Substitutions in a nanobody against a putative pterin-4-alpha-carbinolamine dehydratase

The target was a putative pterin-4-alpha-carbinolamine dehydratase from Actinomycetes.

Target sequence: MLSDDEVARALQDLTGWTGDARSISRTWTVKGFNGAVQLANVVAWAANRANHHPDIRIHDYKCVTVTSLTHDEGGTTEHDLALARRLNGILDA

Starting nanobody, numbered sequentially along the chain: QLQLVESGGGLVQAGGSMRLSCAASRNVSNMFVGWHRQAPGKQRELVAKIILALIIYADSVKGRFTISRDNTKNTVYLQMNSLKVEDTAVYYCAAEDARGDLEYWGQGTQVTVSS

Structure prediction before any mutation:
Amino acid sequence: MLSDDEVARALQDLTGWTGDARSISRTWTVKGFNGAVQLANVVAWAANRANHHPDIRIHDYKCVTVTSLTHDEGGTTEHDLALARRLNGILDA
Amino acid sequence: QLQLVESGGGLVQAGGSMRLSCAASRNVSNMFVGWHRQAPGKQRELVAKIILALIIYADSVKGRFTISRDNTKNTVYLQMNSLKVEDTAVYYCAAEDARGDLEYWGQGTQVTVSS
Repeated sequence: MLSDDEVARALQDLTGWTGDARSISRTWTVKGFNGAVQLANVVAWAANRANHHPDIRIHDYKCVTVTSLTHDEGGTTEHDLALARRLNGILDA
Repeated sequence: QLQLVESGGGLVQAGGSMRLSCAASRNVSNMFVGWHRQAPGKQRELVAKIILALIIYADSVKGRFTISRDNTKNTVYLQMNSLKVEDTAVYYCAAEDARGDLEYWGQGTQVTVSS
């Protein structure tokens, strides 16, 4: 489990992600509901390949918020940061 | 090994249309595929990308360009409509395996939009 300071330092290099030792999250806003569902499917696919599964919330019809923590440790770990890096690599232009 | 060969570029009048093709040497249906471009004096930038069912476009081309693919022909397309002079660039086809370990690029095709 990472400290608040360790997470804050790691997030400096992770565009769009916020959080602390408890969890990290990012929200994407897309064109519409179908795009939000498709983005959620990409997140699910990446989570399965990483064997690390975040909470995925589709809300406000075109927004997707991904929240990641390591339940066994009760907070943010390198697994959460690795997932965030991969998602940014896939989804950022 | 995967080879990507772009075609369909050339000279076109502003307001015109053009379709680029990217022939892959093998099946790419399980890869992330896309088009990038590099204008003179600029950095290479994403134009469009297909990630599973999700399609991403650069803001500058939304509503004008359409990416698609035909898995039976191992070909990725970029339909470019309402072309502008600022769309002038070398266009590159790209494919990335789903693990992100391997990235493949074509040699590029020149698109020149004249006013």

Every structure and binding outcome described here came from prediction, and none was measured.

The first mutant carried isoleucine in place of both Ala98 and Arg99, in the binder's CDR3. The pair was predicted to destabilize the complex. Both isoleucines lay against target Trp45, and Arg99 no longer brought its positive charge near target Arg49. However, the backbone hydrogen bond from position 98 to target Arg86 disappeared and the binder shifted. Although its Leu52 gained target Gln38, its Phe32 left target Trp45 and its Ile51 left target Val42 and Ile90. The losses may have outweighed the gains, but neither substitution could be blamed alone. The starting design remained the parent, the best design so far and the basis of the next mutant.

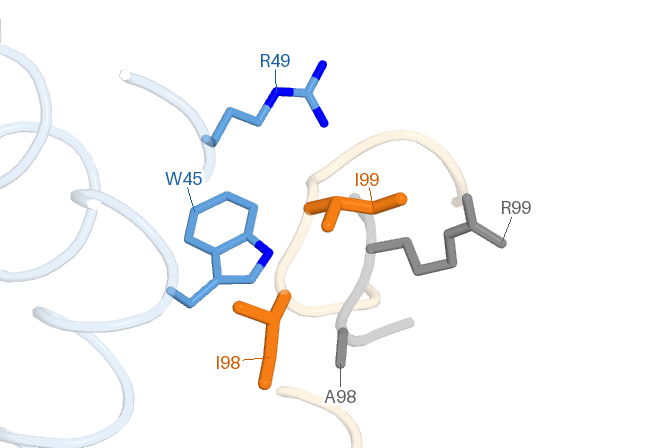
Isoleucines (orange) in place of binder Ala98 and Arg99 (gray, overlaid on the new pose), with target Trp45 and Arg49 in blue. Throughout, dashed lines are the polar contacts of just the one model drawn; a bond that most other predictions lack is treated as absent in the text.

With methionine in place of Ile56, in CDR2, the binder was predicted to fall far short of the parent. Ile56 had rested against target Leu91, whereas the mutant could not be placed reliably on the target. Methionine is also hydrophobic, so the result suggested a need for the shorter, branched and less flexible shape of isoleucine.

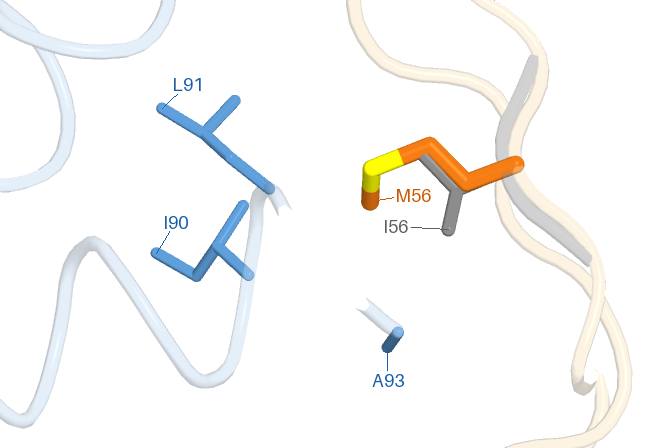
Methionine in place of binder Ile56, with the parent overlaid on the new pose and target Ile90, Leu91 and Ala93 shown.

Introduced into the parent's CDR1, threonine in place of Val28 produced essentially no change in predicted binding. Neither residue kept up a contact with the target, which probably explained why exchanging a methyl group for a hydroxyl mattered so little. The substitution was not carried forward.

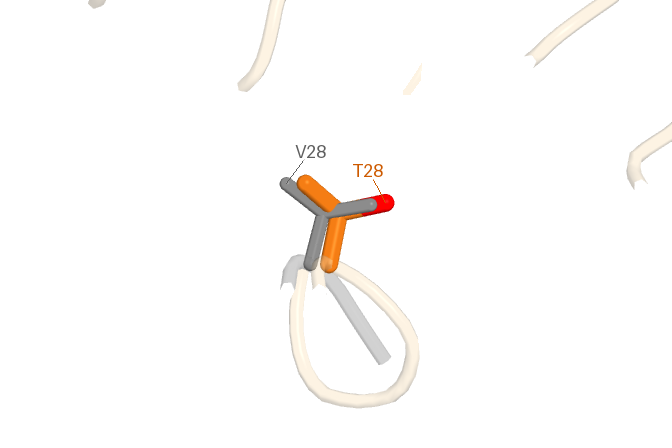
Threonine in place of binder Val28, with no target residue near enough to be drawn.

Arginine in place of Leu54, in CDR2, was strongly unfavorable for modelled binding. The leucine had nestled against Gln38, Leu39 and Val42 on a target helix, and the mutant had no dependable binding orientation. A largely nonpolar patch offers a charged group little in return for the water it must shed, which was a likely source of the penalty.

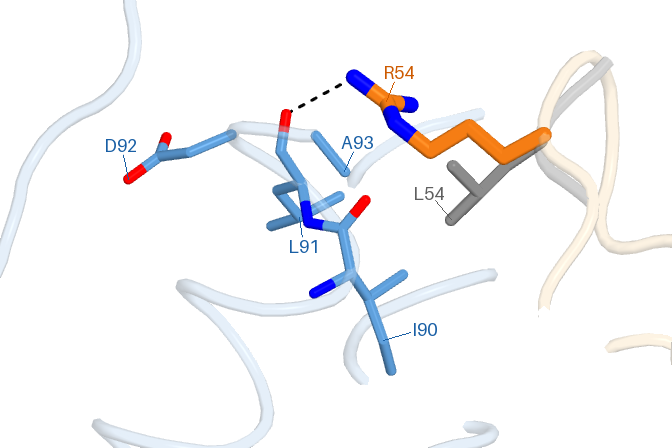
Arginine in place of binder Leu54, with the parent overlaid on the new pose and target Ile90, Leu91, Asp92 and Ala93 shown.

The next mutant combined aspartate in place of Leu52, in CDR2, with serine in place of Arg99, in CDR3. The computed outcome was a more stable complex. Leu52 had touched target Val42 and Trp45, while Asp52 lay against target Gln38. Ser99 removed the like charge beside target Arg49 and made a backbone hydrogen bond to target Arg86.

The binder also shifted. Its Phe32 exchanged target Trp45 for Val42, its Ile51 moved from target Val42 and Ile90 to Gln38, and its Ala53 reached target Asn34. Relief of repulsion and the new seating were both plausible contributors, but the effects of the two substitutions could not be separated. This mutant became the parent.

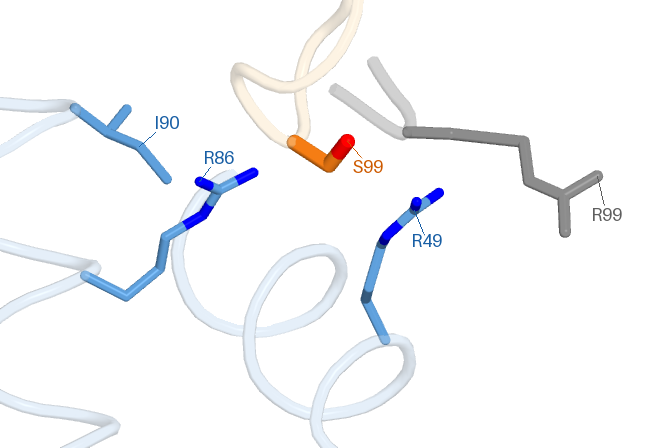
Serine in place of binder Arg99, with the earlier binder overlaid on the new pose and target Arg49, Arg86 and Ile90 shown.

With tyrosine in place of Phe32, in CDR1, the binder underperformed the parent by a wide margin in the prediction. The phenylalanine ring had sat against target Val42 and Ile90, and with tyrosine the binder's position became uncertain. Tyrosine adds only a hydroxyl, so this hydrophobic site probably lacked either the room or a hydrogen-bonding partner for it.

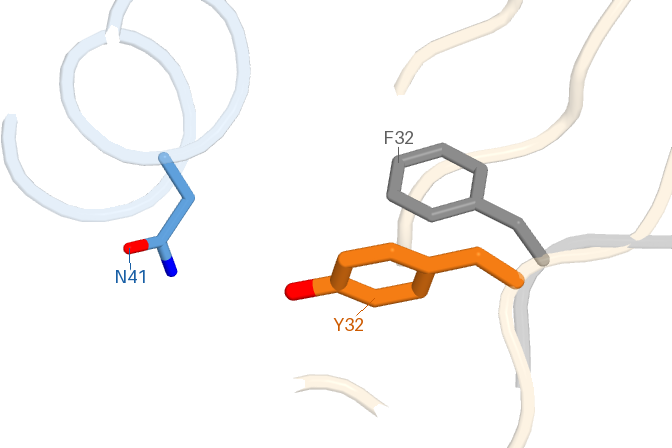
Tyrosine in place of binder Phe32, with the parent overlaid on the new pose and target Asn41 shown.

Introduced together, phenylalanine in place of Ile51 in CDR2 and asparagine in place of Asp101 in CDR3 produced a large loss in predicted binding. Ile51 had touched target Gln38, and Asp101 had lain against target Arg49, forming salt bridges with it and with target Arg86. No trustworthy arrangement of the mutant complex emerged. Added bulk at one site and lost charge at the other could each have contributed.

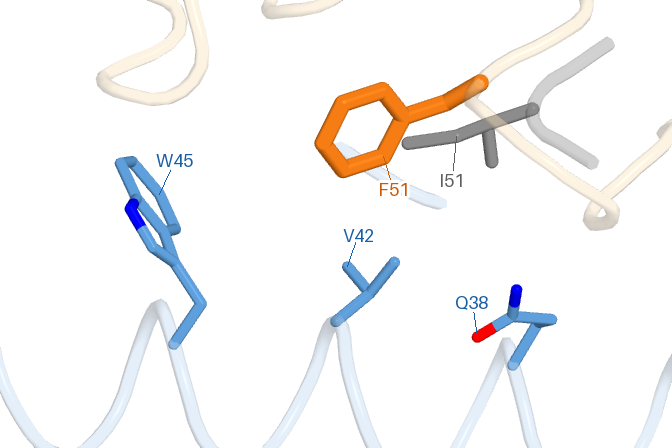
Phenylalanine in place of binder Ile51, with target Gln38, Val42 and Trp45.

Arginine in place of Gly100, in CDR3, was favorable for predicted binding. The glycine had only grazed target Arg86, and the arginine made just a glancing contact with target Arg49. Meanwhile, binder Ala98 lost its packing against target Trp45, and binder Ser99 lost its backbone hydrogen bond to target Arg86. These contacts did not explain the gain. Arg100 was carried forward in the new parent.

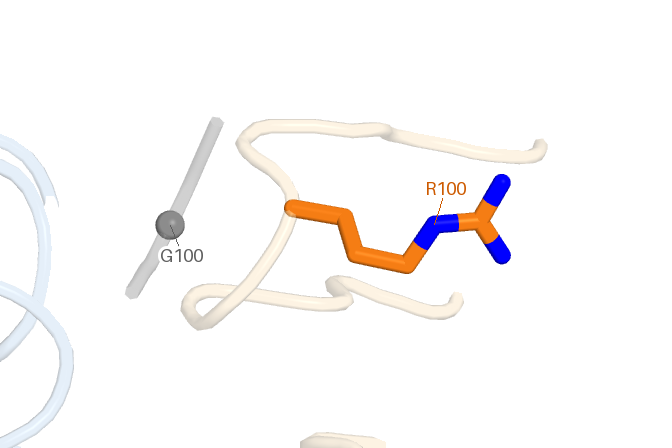
Arginine in place of binder Gly100, with the earlier binder overlaid on the new pose and no target residue near enough to be drawn.

Threonine in place of Phe32, in CDR1, was computed to destabilize the complex severely. The parent's ring still spanned target Val42 and Ile90, whereas the mutant found no well-defined seat. Threonine was probably too short and polar to do the same work. Taken with the tyrosine result, this suggested that the site needed both the size and the wholly nonpolar ring of phenylalanine.

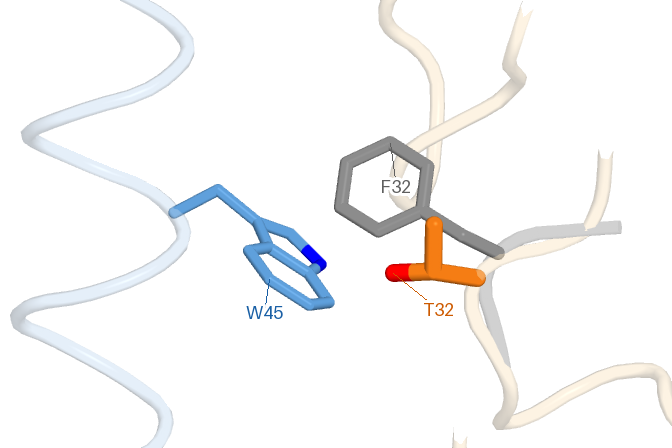
Threonine in place of binder Phe32, with the parent overlaid on the new pose and target Trp45 shown.

With valine in place of Ala53, in CDR2, the binder was expected to bind less well than the parent. Both side chains met target Asn34, so the extra methyl groups brought no new partner. A branched, greasy residue may have fitted less comfortably beside that polar amide, although the contacts alone gave no clear reason.

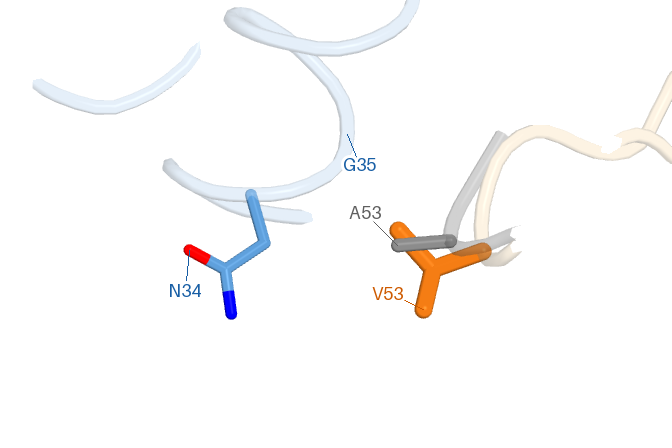
Valine in place of binder Ala53, with target Asn34 and Gly35.

In the parent's CDR3, tyrosine in place of Asp101 produced a loss in modelled binding. The aspartate had formed a salt bridge with target Arg86. The tyrosine lay along target Arg49 and Arg86 but had no charge to offer them, and binder Phe32 also lost touch with target Ile90. Aromatic packing against the arginines apparently did not make up for these losses.

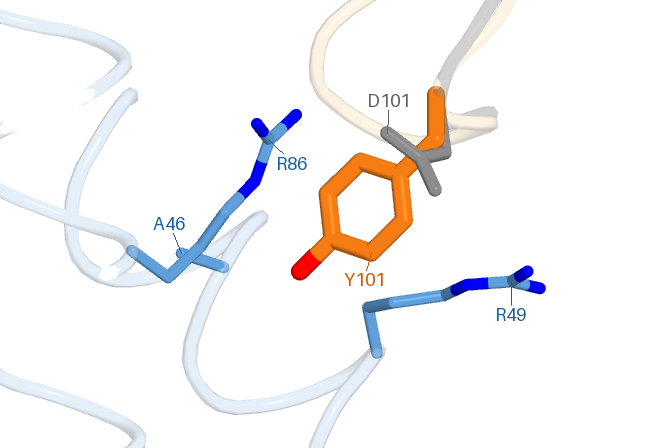
Tyrosine in place of binder Asp101, with target Ala46, Arg49 and Arg86.

Tyrosine in place of Ala53 in CDR2, together with glutamate in place of Asp101 in CDR3, was unfavorable for predicted binding. Tyr53, despite its size, met the same target Asn34 as alanine had. Glu101 leaned on target Arg49 but did not keep the salt bridge to target Arg86. Its extra methylene may have carried the charge out of position, though the loss could not be assigned to either substitution alone.

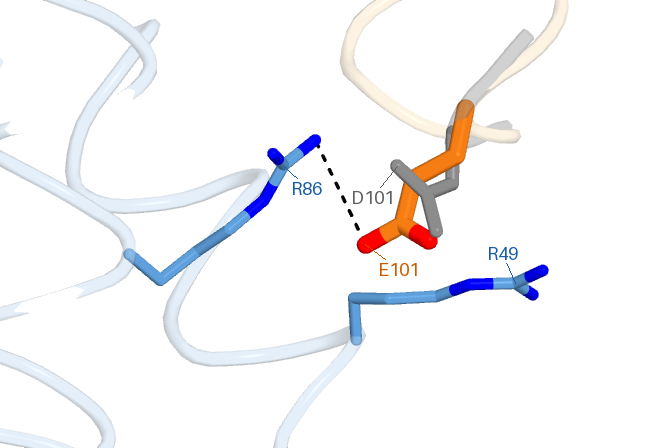
Glutamate in place of binder Asp101, with target Arg49 and Arg86.

For glycine in place of Ala53, in CDR2, the predicted outcome was a much less stable complex. The substitution removed the methyl group beside target Asn34, and the binder no longer docked convincingly. Glycine also frees the backbone and may have loosened the loop bearing binder Leu54. Since valine had fared poorly too, alanine seemed to balance small size with backbone restraint.

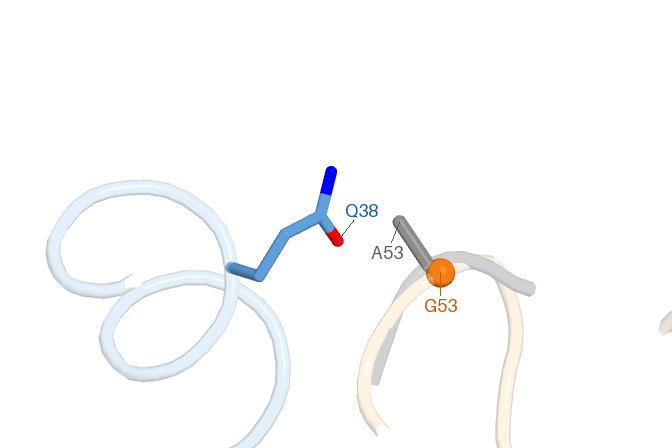
Glycine in place of binder Ala53, with the parent overlaid on the new pose and target Gln38 shown.

With valine in place of Ala98, in CDR3, the binder far outperformed the parent in predicted binding. Alanine had only brushed target Trp45 and Ile90, while valine settled against both and reached target Ala46 as well. Its added methyl groups probably filled a hydrophobic gap between the target's helices. Isoleucine here had been part of an unfavorable mutant, but with a second substitution and a different parent, so that result set no firm limit on size. The Val98 mutant became the parent.

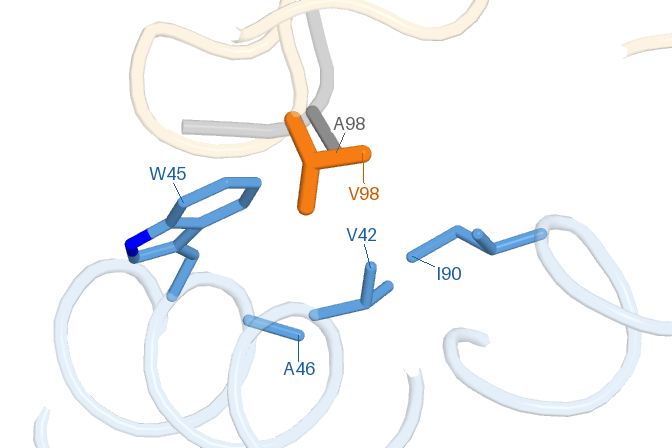
Valine in place of binder Ala98, with target Val42, Trp45, Ala46 and Ile90.

Introduced into this parent's CDR2, serine in place of Asp52 produced no appreciable change in computed binding. Serine touched target Gln38 as aspartate had, although binder Asp101 no longer rested on target Arg49. A negative charge at position 52 therefore seemed unnecessary, since another small polar residue served about as well. Asp52 was retained.

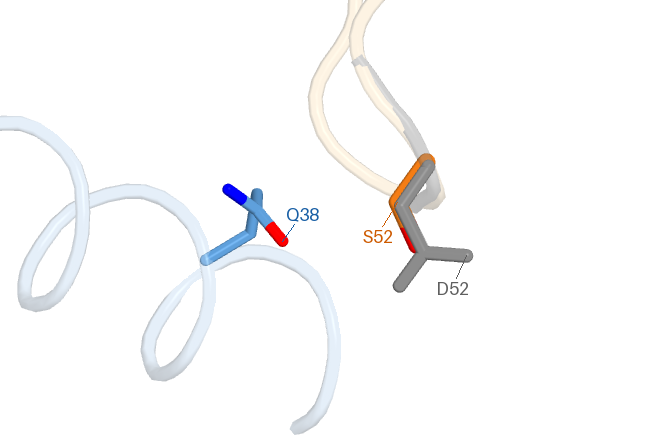
Serine in place of binder Asp52, with target Gln38.

Tyrosine in place of Phe32, now tested in the parent carrying Arg100 and Val98, was highly unfavorable for predicted binding. Phenylalanine had again been in contact with target Val42 and Ile90, and again the mutant's placement was unreliable. The changes in CDR3 had apparently made this CDR1 site no more tolerant of a hydroxyl.

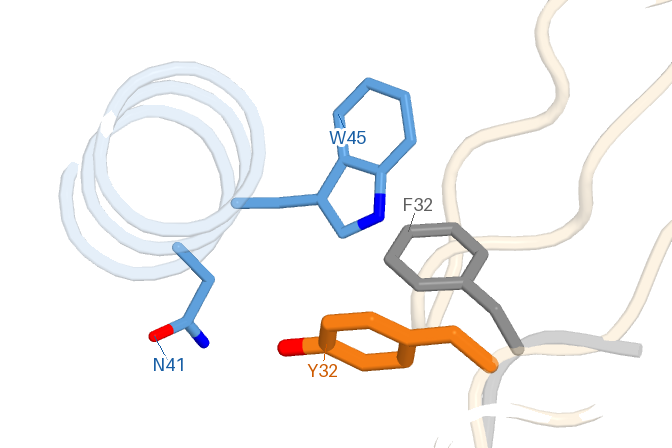
Tyrosine in place of binder Phe32, with the parent overlaid on the new pose and target Asn41 and Trp45 shown.

Methionine in place of Leu54, in CDR2, greatly destabilized the modelled complex. Leucine had fitted against target Val30, Gln38 and Leu39. Methionine kept target Gln38 and Leu39 but exchanged Val30 for Leu91. Both this and the arginine substitution replaced a compact, branched side chain with a longer, flexible one, suggesting that shape mattered here in addition to hydrophobicity.

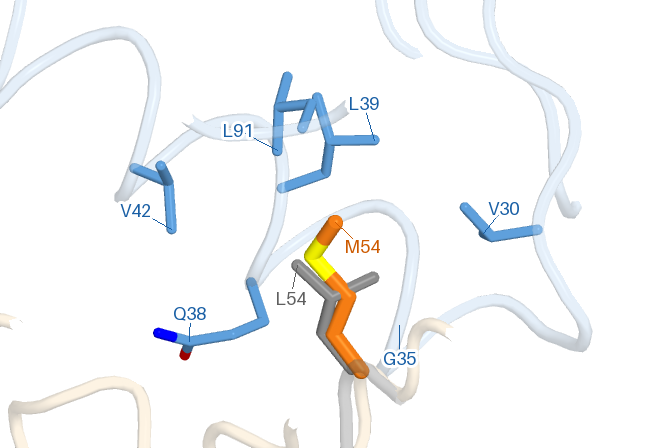
Methionine in place of binder Leu54, with target Val30, Gly35, Gln38, Leu39, Val42 and Leu91.

With phenylalanine in place of Ile51 as its only substitution, the binder was predicted to underperform the parent. The CDR2 isoleucine had touched target Gln38 and Trp45, and the ring kept both while adding target Val42. Wider contact thus did not mean a better fit, perhaps because the rigid ring crowded the helix. The loss was milder than when Asn101 had accompanied it, although the parents differed.

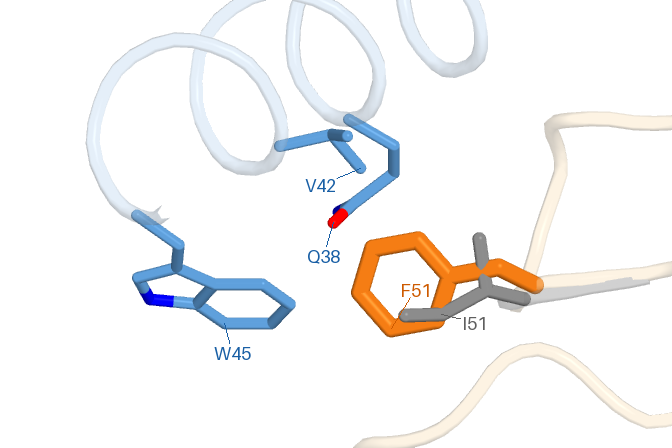
Phenylalanine in place of binder Ile51, with target Gln38, Val42 and Trp45.

Introduced into CDR3, threonine in place of Asp101 produced a large loss in predicted binding. The aspartate had rested against target Arg49 and formed a salt bridge with target Arg86, whereas threonine made no lasting contact. Losing both charge and contact may explain why it cost more than tyrosine, which in an earlier parent had at least reached the arginines.

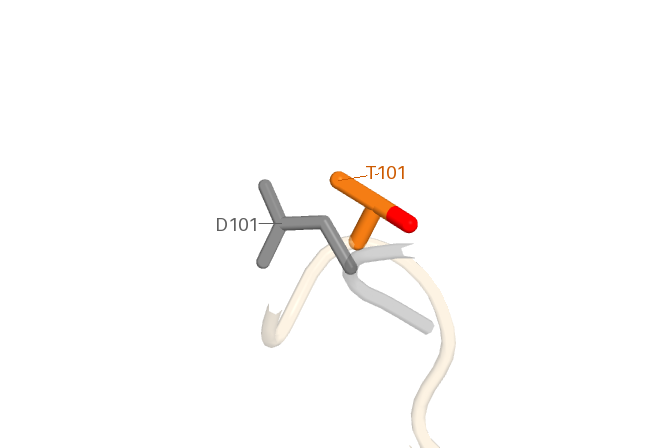
Threonine in place of binder Asp101, with the parent overlaid on the new pose and no target residue near enough to be drawn.

The best design of the series carried aspartate in place of Leu52, valine in place of Ala98, serine in place of Arg99 and arginine in place of Gly100. It ranked far above the starting nanobody in predicted binding, and its interface was modelled with confidence.

Final sequence: QLQLVESGGGLVQAGGSMRLSCAASRNVSNMFVGWHRQAPGKQRELVAKIIDALIIYADSVKGRFTISRDNTKNTVYLQMNSLKVEDTAVYYCAAEDVSRDLEYWGQGTQVTVSS

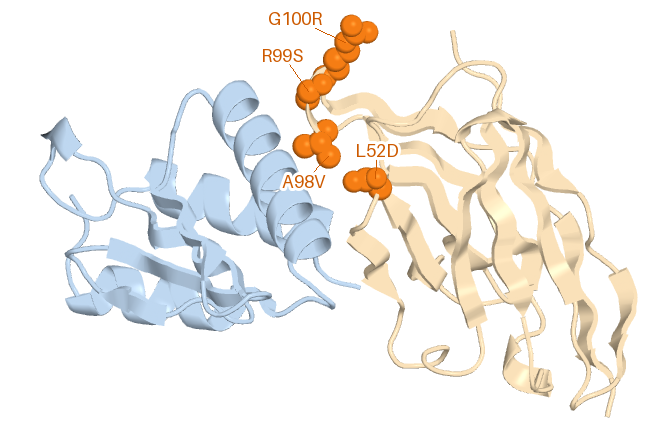
The whole final complex, with the target in pale blue, the binder in pale orange and the side chains that differ from the start as orange spheres.

Overall, the predictions favored closely fitted hydrophobic side chains against the target's helices. Binder Phe32 covered target Val42 and Ile90, and binder Val98 met target Trp45, Ala46 and Ile90. In CDR2, Ile51 lay against target Gln38 and Trp45, the small Ala53 against target Asn34, Leu54 against target Val30, Gln38 and Leu39, and Ile56 against target Leu91 and Ala93.

Beside this core, the predictions favored aspartate at binder position 101, paired with target Arg86. Either aspartate or serine served at binder position 52, and binder Ser99 ended up against target Trp45, while the benefit of binder Arg100 remained unexplained. The salt bridge from binder Glu96 to target Arg86, the hydrogen bond from binder Lys49 to the backbone of target Ile90, and the contact of framework Leu46 with target Ala93 were present at both start and finish, but were never tested by substitution.

The changes to avoid, as the predictions ranked them, were tyrosine or threonine at binder position 32, an aromatic ring at 51, glycine or added bulk at 53, long flexible side chains at 54 and 56, and replacements at 101 that gave up the salt bridge. Even chemically conservative substitutions were often costly, so this target appeared to ask for the shape of each core side chain as much as for its chemical class.